Ranking nanobody variants against an HTH LytTR-type domain-containing protein

The target was an HTH LytTR-type domain-containing protein, or possibly one domain of it. The site joined two neighbouring surfaces: a loop running from a helix into a strand, and the face of a helix near the C-terminus.

The target sequence was: MMSVALDARNRYEDLDIKKDVIFFRLGAPGLVCFHGTNYNIRKRMTGEQIQELIHDASFFKVGSDCYVNIGRIADIENDRLYFGEKGPESKSLPVSKRNQQTLRSLISSAR

The starting nanobody was: EVQLVESGGGLVQPGGSLTLSCAASGFTISDYLLAWYRQAPGKKRELVAFIPSEGFASYMDSVKGRFTISRDNAKNSVYLQMNSLRAEDTAVYYCAALRPDATEFSWGQGTLVTVSS

Predicted complex (target, then binder):
């Protein structure tokens, strides 16, 4: 899960949250864990930065502290969200029936 | 019968403001996800903002800080406050509602917003 793919950019300062992140989790106060295809990065953020993040329509809340990047969802199958090629090291997230229906509708309605 | 009716569209100058309203009938919106979409001539319909039945309103980058979606469950209505309007905001705006167990939005017929000098 450790990413080497960020070497072409400063991976902490050049992270494009809307392009590179597939989901993020809110942890302890002020702490956000960003998940990319090949990396996990924990970042301390201000309350204002977190508010901007959770109010961004690029992300959808799929759990009490988990937000998925709608634009990075490649497939929804078997009550899981997938973000690319399906392999043994690929990341996926569980998703409720209600949330997958909502996500399908949000994605398909933006044509 | 389920209906969504938008109103409040019109012609406005750049930098101006408009409030769009969407009245729902035939159902109560309280458990629904509500959204505004827009479609400019010759372009794909795009999401503008959504507000789940529980949780936070969310906005696309193109409208953040300028638009506010809100819901009023008592009036069975959803609103889009549009400030600092730009020419690229010109579009037909559609109100959309999604029941928790549905696979498709219910759509209004749209209201035209034209931002022009």
């Amino acid at each position: 899960m450790m990413s080497v793919a960020l070497d072409a950019r400063n991976r902490y300062e050049d992270l494009d949250i809307k392009k590179d992140v597939i989901f993020f989790r809110l942890g302890a106060p002020g702490l956000v864990c960003f998940h990319g295809t090949n990396y996990n990065i924990r970042k301390r953020m201000t309350g204002e930065q977190i508010q901007e993040l959770i109010h961004d329509a690029s992300f959808f809340k799929v759990g009490s502290d988990c937000y998925v990047n709608i634009g990075r969802i490649a497939d929804i199958e078997n009550d899981r969200l997938y973000f690319g090629e399906k392999g043994p090291e690929s990341k996926s997230l569980p998703v409720s029936k209600r949330n997958q229906q909502t996500l399908r509708s949000l994605i398909s309605s933006a044509r | 019968e389920v209906q969504l009716v938008e109103s409040g569209g019109g012609l406005v100058q750049p930098g101006g403001s408009l409030t769009l309203s969407c009245a729902a009938s035939g159902f109560t919106i309280s458990d629904y996800l509500l959204a505004w979409y827009r479609q400019a001539p010759g372009k794909k319909r795009e999401l503008v903002a959504f507000i789940p039945s529980e949780g936070f309103a969310s906005y696309m980058d193109s409208v953040k800080g300028r638009f506010t979606i809100s819901r009023d469950n008592a009036k069975n209505s959803v609103y889009l406050q549009m400030n600092s309007l730009r020419a690229e905001d010109t579009a037909v705006y559609y109100c959309a509602a999604l029941r928790p167990d549905a696979t498709e939005f219910s759509w209004g017929q749209g209201t035209l917003v034209t931002v022009s000098s």

All structures and outcomes here were computed, and none was measured. Numbering runs sequentially along each chain, without an antibody scheme, and residues belong to the binder unless assigned to the target.

At the start, CDR2 lay along target residues Ile54 to Phe60, while CDR3 met the target helix from Arg98 to Ser109. Each step was made on the best design so far, the current lead, and compared with it.

The first step was Leu33Tyr/Ser58Asn/Phe105Trp. Leu33 had grazed target Phe60, Thr102 and Leu106, Ser58 rested on target Ala57, and Phe105 covered target Ser105, Leu106 and Ser109. The variant ranked far lower. It could not be placed reliably; three larger side chains may have crowded the interface.

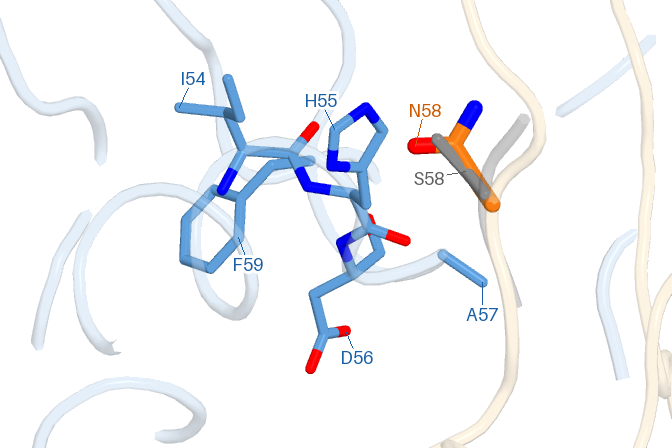
Ser58Asn near target Asp56 and Ala57, with the old side chain gray, the new one orange and target residues blue. Throughout, dashed lines are the polar contacts of just the one model drawn; only those that persist from model to model count as bonds in the text.

Next came Leu33Ile/Leu98Ile/Thr103Val. Leu33 made only light contact, Leu98 lay against target Thr102 and Ser105, and the Thr103 backbone hydrogen-bonded to that serine. The predicted loss was large, and no dependable binding mode emerged. Isoleucine branches closer to the backbone than leucine, so shape may have mattered despite similar chemistry.

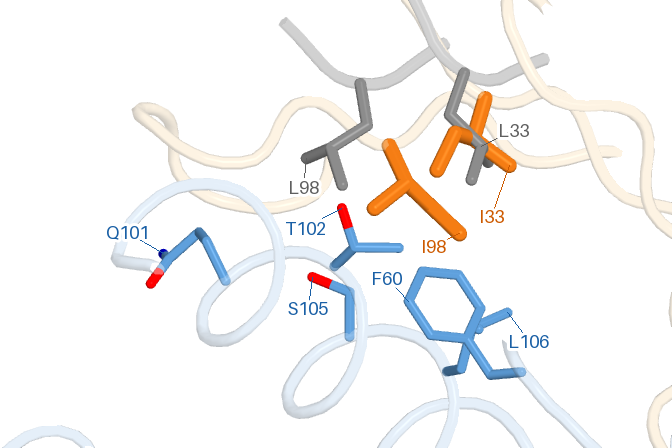
Leu98Ile and Leu33Ile near target Phe60, Thr102, Ser105 and Leu106.

Phe50Pro/Phe56Pro/Tyr59Trp altered CDR2. Phe50 had touched target Ala57, Phe60 and Leu106, Phe56 covered target Ile54 and His55, and Tyr59 made backbone-to-backbone hydrogen bonds with target His55 and Ala57. This design was predicted to bind far worse. Its position was uncertain, plausibly because the prolines removed aromatic surface and distorted the backbone.

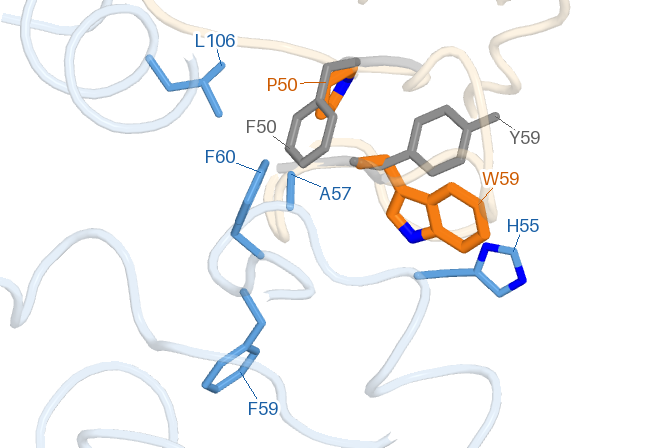
Tyr59Trp and Phe50Pro with target His55, Ala57, Phe60 and Leu106.

Phe56Leu/Tyr59Ile/Leu98Ile replaced two residues beside target His55 and the leucine against target Thr102 and Ser105. A much weaker binder was expected. With no trustworthy complex to inspect, the cause remained open, although Leu98Ile had now appeared in two losses.

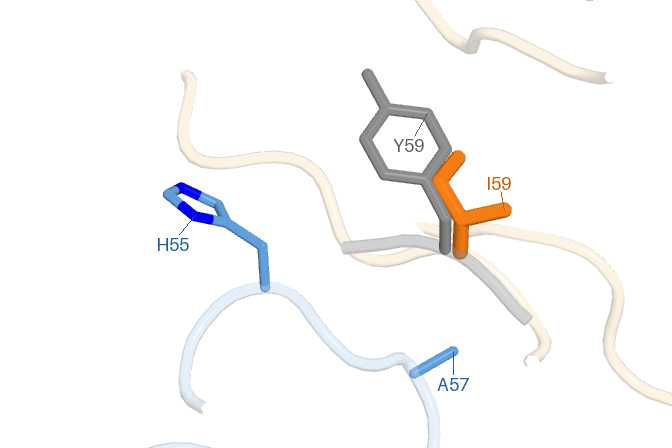
Tyr59Ile beside target His55 and Ala57.

In Ile29Phe/Ser53Asp/Phe56Leu, the first two positions had lacked steady target contacts, while Phe56 lay on target Ile54 and His55. The variant ranked higher and became the current lead. Asp53 formed a salt bridge with target Arg98, Leu56 kept the old packing partners, and Phe29 made no consistent contact. The charge pair was the likeliest contributor, though it was not tested alone.

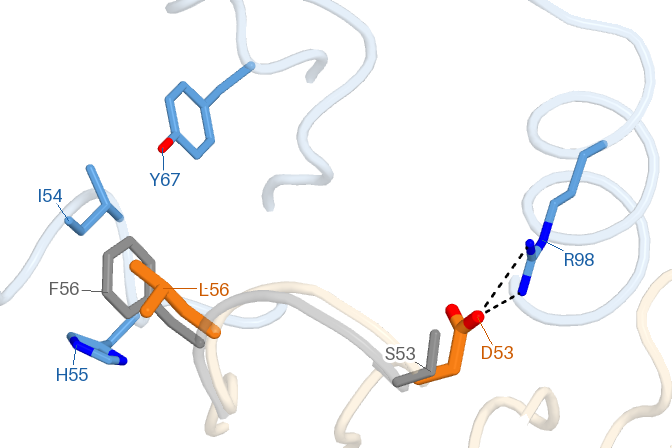
Phe56Leu and Ser53Asp with target Ile54, His55 and Arg98.

Pro52Glu/Leu56Phe/Glu104Ser followed. Pro52 had no steady partner, Leu56 touched target Ile54 and His55, and Glu104 brushed target Ser105. This brought a predicted gain, and all three changes were carried forward. Glu52 reached target Phe60, Phe56 occupied the same patch as the leucine, and Ser104 remained peripheral. Added packing or the removal of a charge from CDR3 could have helped.

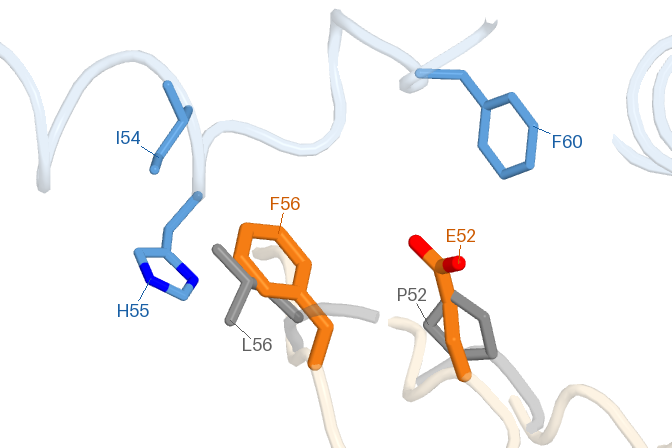
Leu56Phe and Pro52Glu with target Ile54, His55 and Phe60.

Ser104Gly/Phe105Ile changed a serine that skimmed target Ser105 and a ring that spanned target Ser105, Leu106 and Ser109. The design was predicted to bind better and took over as the current lead. The Gly104 backbone hydrogen-bonded to target Ser105, replacing the bond from Thr103, and Ile105 packed against that serine alone.

Nearby, Leu98 shifted from target Thr102 to target Leu106, which Phe50 released. Leu33 settled against target Thr102, and framework Tyr37 gained a hydrogen bond to target Ser109. A flexible glycine beside a smaller hydrophobic residue probably let CDR3 fit the helix differently.

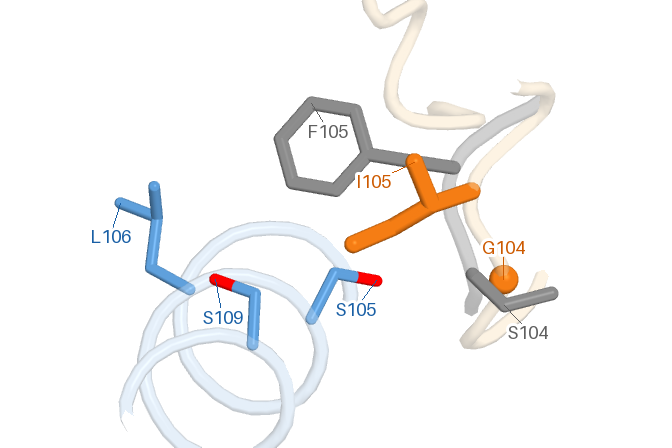
Phe105Ile and Ser104Gly against target Ser105, Leu106 and Ser109.

The next step was Phe56Val/Ser58Lys/Thr103Pro. In the current lead, Phe56 covered target Ile54 and His55, Ser58 touched target His55 and Ala57, and Thr103 hydrogen-bonded to target Gln101 through backbone and side chain while leaning on target Arg104. The result ranked far lower. Lys58 bonded to the backbone of target Ile54 and Phe59, but Val56 and Pro103 scarcely reached the target, and Gly104 lost its bond. Proline has neither a hydroxyl nor a backbone NH, which may explain part of the loss.

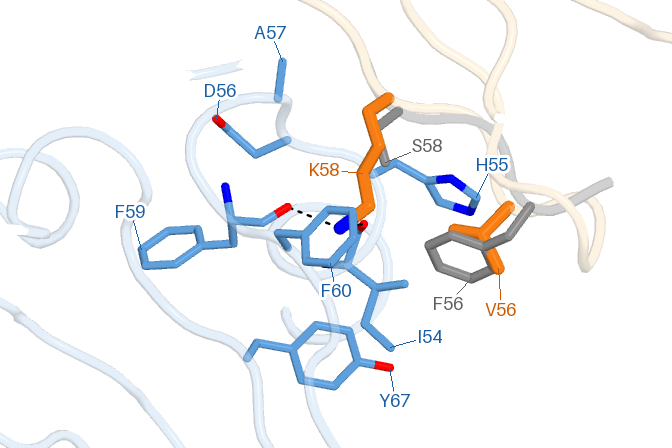
Ser58Lys and Phe56Val along target Ile54 to Ala57 and Phe59.

Arg99Ser/Ala102Asn/Ile105Gln replaced two residues in light contact around target Gln101, plus the isoleucine on target Ser105. A large predicted loss followed. Gln105 hydrogen-bonded to target Ser108 and Ser109, but Tyr37 lost its bond to target Ser109 and Thr103 lost both to target Gln101. The new polar contacts apparently did not repay those that vanished.

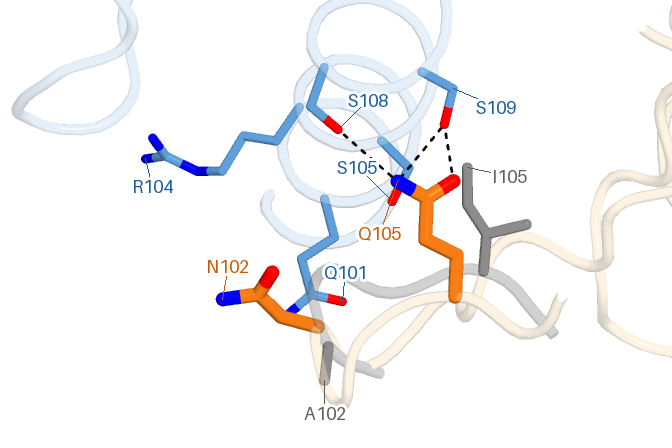
Ile105Gln and Ala102Asn near target Gln101, Ser105, Ser108 and Ser109.

Asp53Trp/Ala102His exchanged the salt-bridge partner of target Arg98 and an alanine that grazed target Gln101 and Ser105. Predicted binding was about the same, so the current lead stayed. Trp53 lay against target Arg98, Leu33 gained contact with target Phe60, and the Asp31 backbone lost its hydrogen bond to the arginine. Aromatic rings can pair favorably with arginine, so packing may have substituted for the salt bridge.

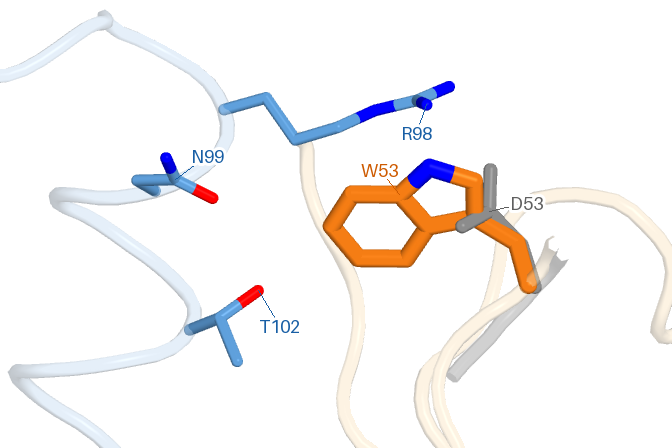
Asp53Trp beside target Arg98, Asn99 and Thr102.

Ser58Lys/Pro100Glu/Thr103Pro involved the serine by target His55 and Ala57, the proline on target Arg98, and the threonine bonded to target Gln101. The variant was expected to be a far weaker binder. Glu100 made a salt bridge with target Arg98 and Lys58 bonded to the backbone of target Phe59, yet the Thr103 and Asp31 bonds disappeared, as did Leu33's packing. Lys58 and Pro103 had again come together, so their effects could not be separated.

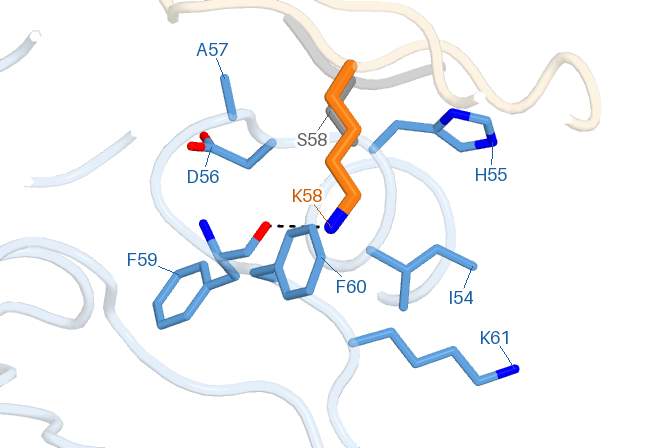
Ser58Lys near target His55, Asp56, Ala57 and Phe59.

Then came Ala57Tyr/Leu98Arg. The binder's Ala57 had bonded through its backbone to target His55, and Leu98 sat against target Ser105 and Leu106. This pair ranked much lower, with no convincing placement. Forcing a long, charged arginine into a hydrophobic contact was a plausible cause, though the tyrosine's bulk may have contributed.

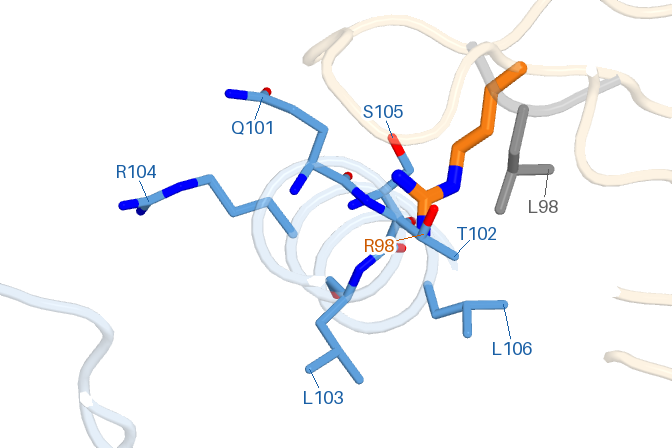
Leu98Arg, overlaid on the earlier design's pose, near target Thr102, Ser105 and Leu106.

Tyr59Asn/Pro100Trp/Gly104Asn changed the backbone partner of target His55 and Ala57, the proline on target Arg98, and the glycine bonded to target Ser105. Binding was predicted to be far worse. Asn59 kept the backbone bonds and Trp100 still met the arginine, but Asn104 had no steady contact, and the Asp31 bond and Leu33 packing were lost. The loop may have needed glycine's freedom to approach the helix.

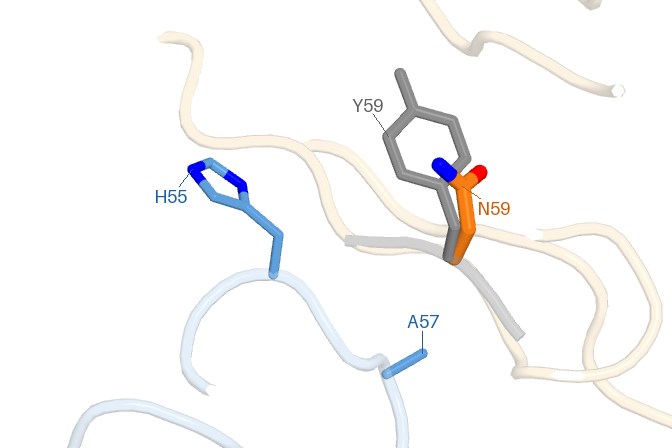
Tyr59Asn alongside target His55 and Ala57.

Ala102Ser/Ile105Phe altered an alanine at the edge of target Gln101 and Ser105, and the isoleucine resting on that serine. It ranked lower. Phe105 regained target Leu106 and Ser109, while Leu98 moved back to target Thr102, Leu33 lost that residue, and Tyr37 lost its bond to target Ser109. This partial reversal of the earlier rearrangement suggested that the ring made its contacts at its neighbours' expense.

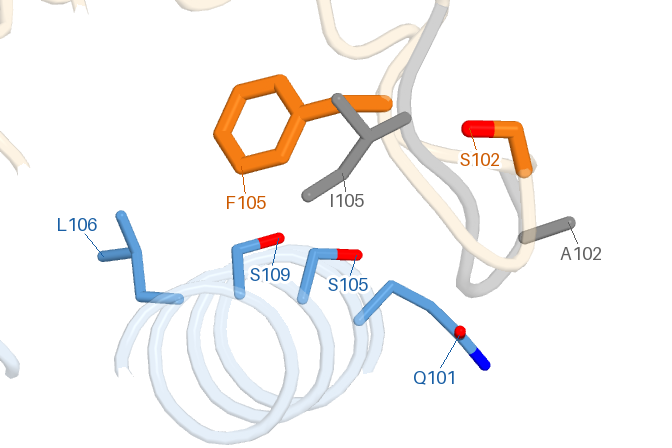
Ile105Phe and Ala102Ser with target Gln101, Ser105, Leu106 and Ser109.

In Asp31Met/Ser58His/Thr103Asn, the old residues had respectively bonded to target Arg98, touched target His55 and Ala57, and bonded to target Gln101. The outcome was a predicted loss. His58 hydrogen-bonded to the backbone of target Asp56 and Phe59, but Met31 had no lasting contact and Asn103 only brushed the helix. Bonds gained at position 58 again seemed not to offset those lost elsewhere.

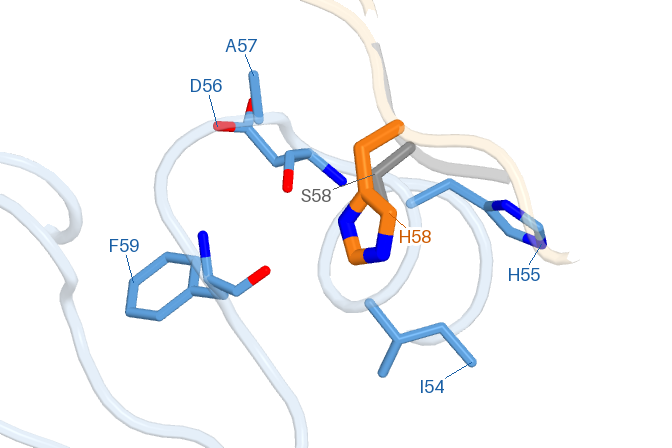
Ser58His near target Asp56, Ala57 and Phe59.

Phe56Arg/Ser58Tyr replaced the ring over target Ile54 and His55 and the serine against target His55 and Ala57. A much weaker binder was predicted, and its orientation was unresolved. Charge on a partly hydrophobic patch, or bulk beside the paired backbones, could have been responsible.

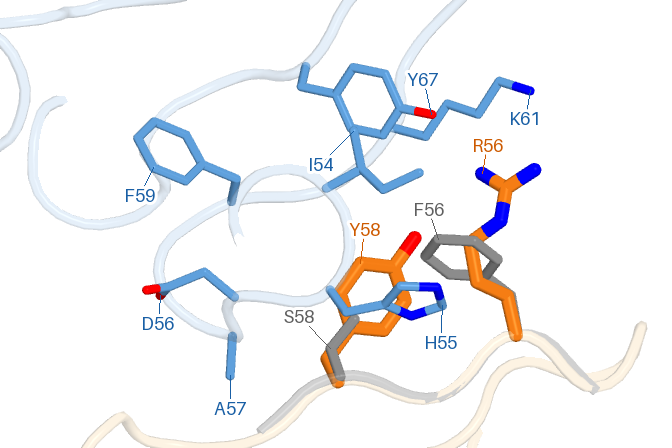
Ser58Tyr and Phe56Arg, overlaid on the earlier design's pose, along target Ile54 to Ala57.

Leu33Glu/Glu52Asp/Phe56Leu changed the leucine on target Thr102, a glutamate by now only grazing target Phe60, and the ring on target Ile54 and His55. The design ranked far lower and gave no reliable complex. Since Leu56 had been tolerated earlier, suspicion fell more on burying a charge at position 33, though Asp52 could not be excluded.

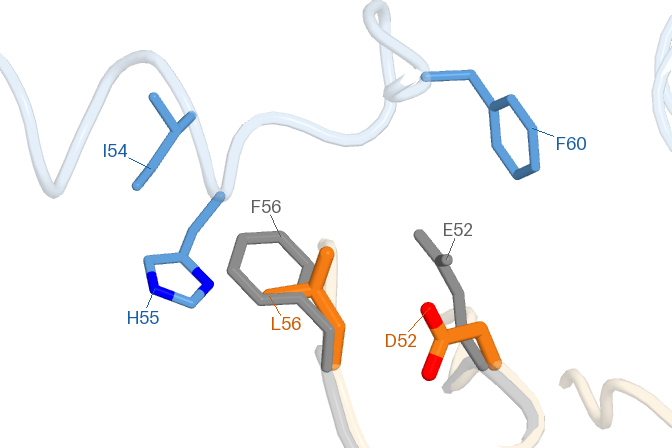
Phe56Leu and Glu52Asp, overlaid on the earlier design's pose, with target Ile54, His55 and Phe60.

Phe50Tyr/Ser58Ile altered two residues touching target Ala57, the first also meeting target Phe60 and the second target His55. The predicted loss was large. No clear binding mode remained, perhaps because an added hydroxyl and a branched side chain fitted poorly in this close-packed region.

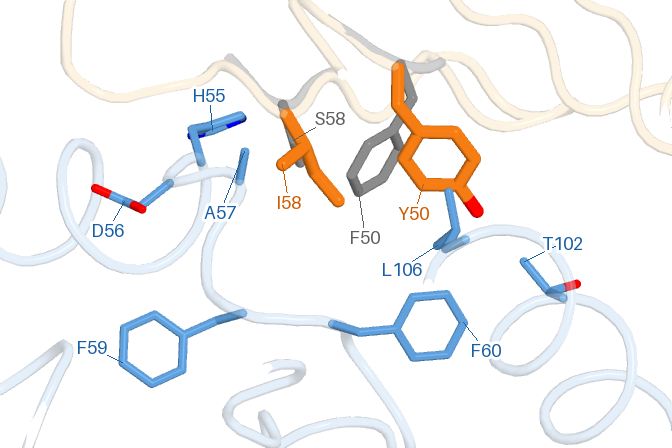
Ser58Ile and Phe50Tyr near target His55, Ala57 and Phe60.

The best design overall was therefore the one from the seventh step, which ranked far higher than the start. It carried Ile29Phe/Pro52Glu/Ser53Asp/Glu104Gly/Phe105Ile, with position 56 back at phenylalanine.

Its sequence was: EVQLVESGGGLVQPGGSLTLSCAASGFTFSDYLLAWYRQAPGKKRELVAFIEDEGFASYMDSVKGRFTISRDNAKNSVYLQMNSLRAEDTAVYYCAALRPDATGISWGQGTLVTVSS

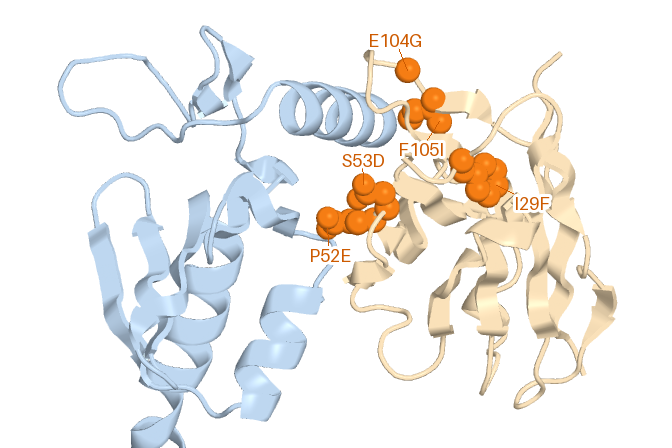
The whole final complex, with the target pale blue, the binder pale orange and side chains that differ from the start as orange spheres.

Because changes always came in groups, preferences at single positions remained inferences. On the target's loop, the predictions favored backbone hydrogen bonds from binder positions 57 and 59, a small serine between them, and hydrophobic cover from Phe50 and Phe56, with leucine tolerated at 56. Framework Asp61 and Lys64 added salt bridges to target Lys18 and Asp56.

On the target's helix, they favored a partner for target Arg98 at position 53, either aspartate or tryptophan, along with leucines at 33 and 98, threonine at 103 for target Gln101, glycine at 104 for target Ser105, and isoleucine at 105, with Tyr37 bonding to target Ser109. They disfavored variants with prolines at 50, 56 or 103, charges at 33, 56 or 98, or larger residues at 58, and new hydrogen bonds that came at the cost of established ones.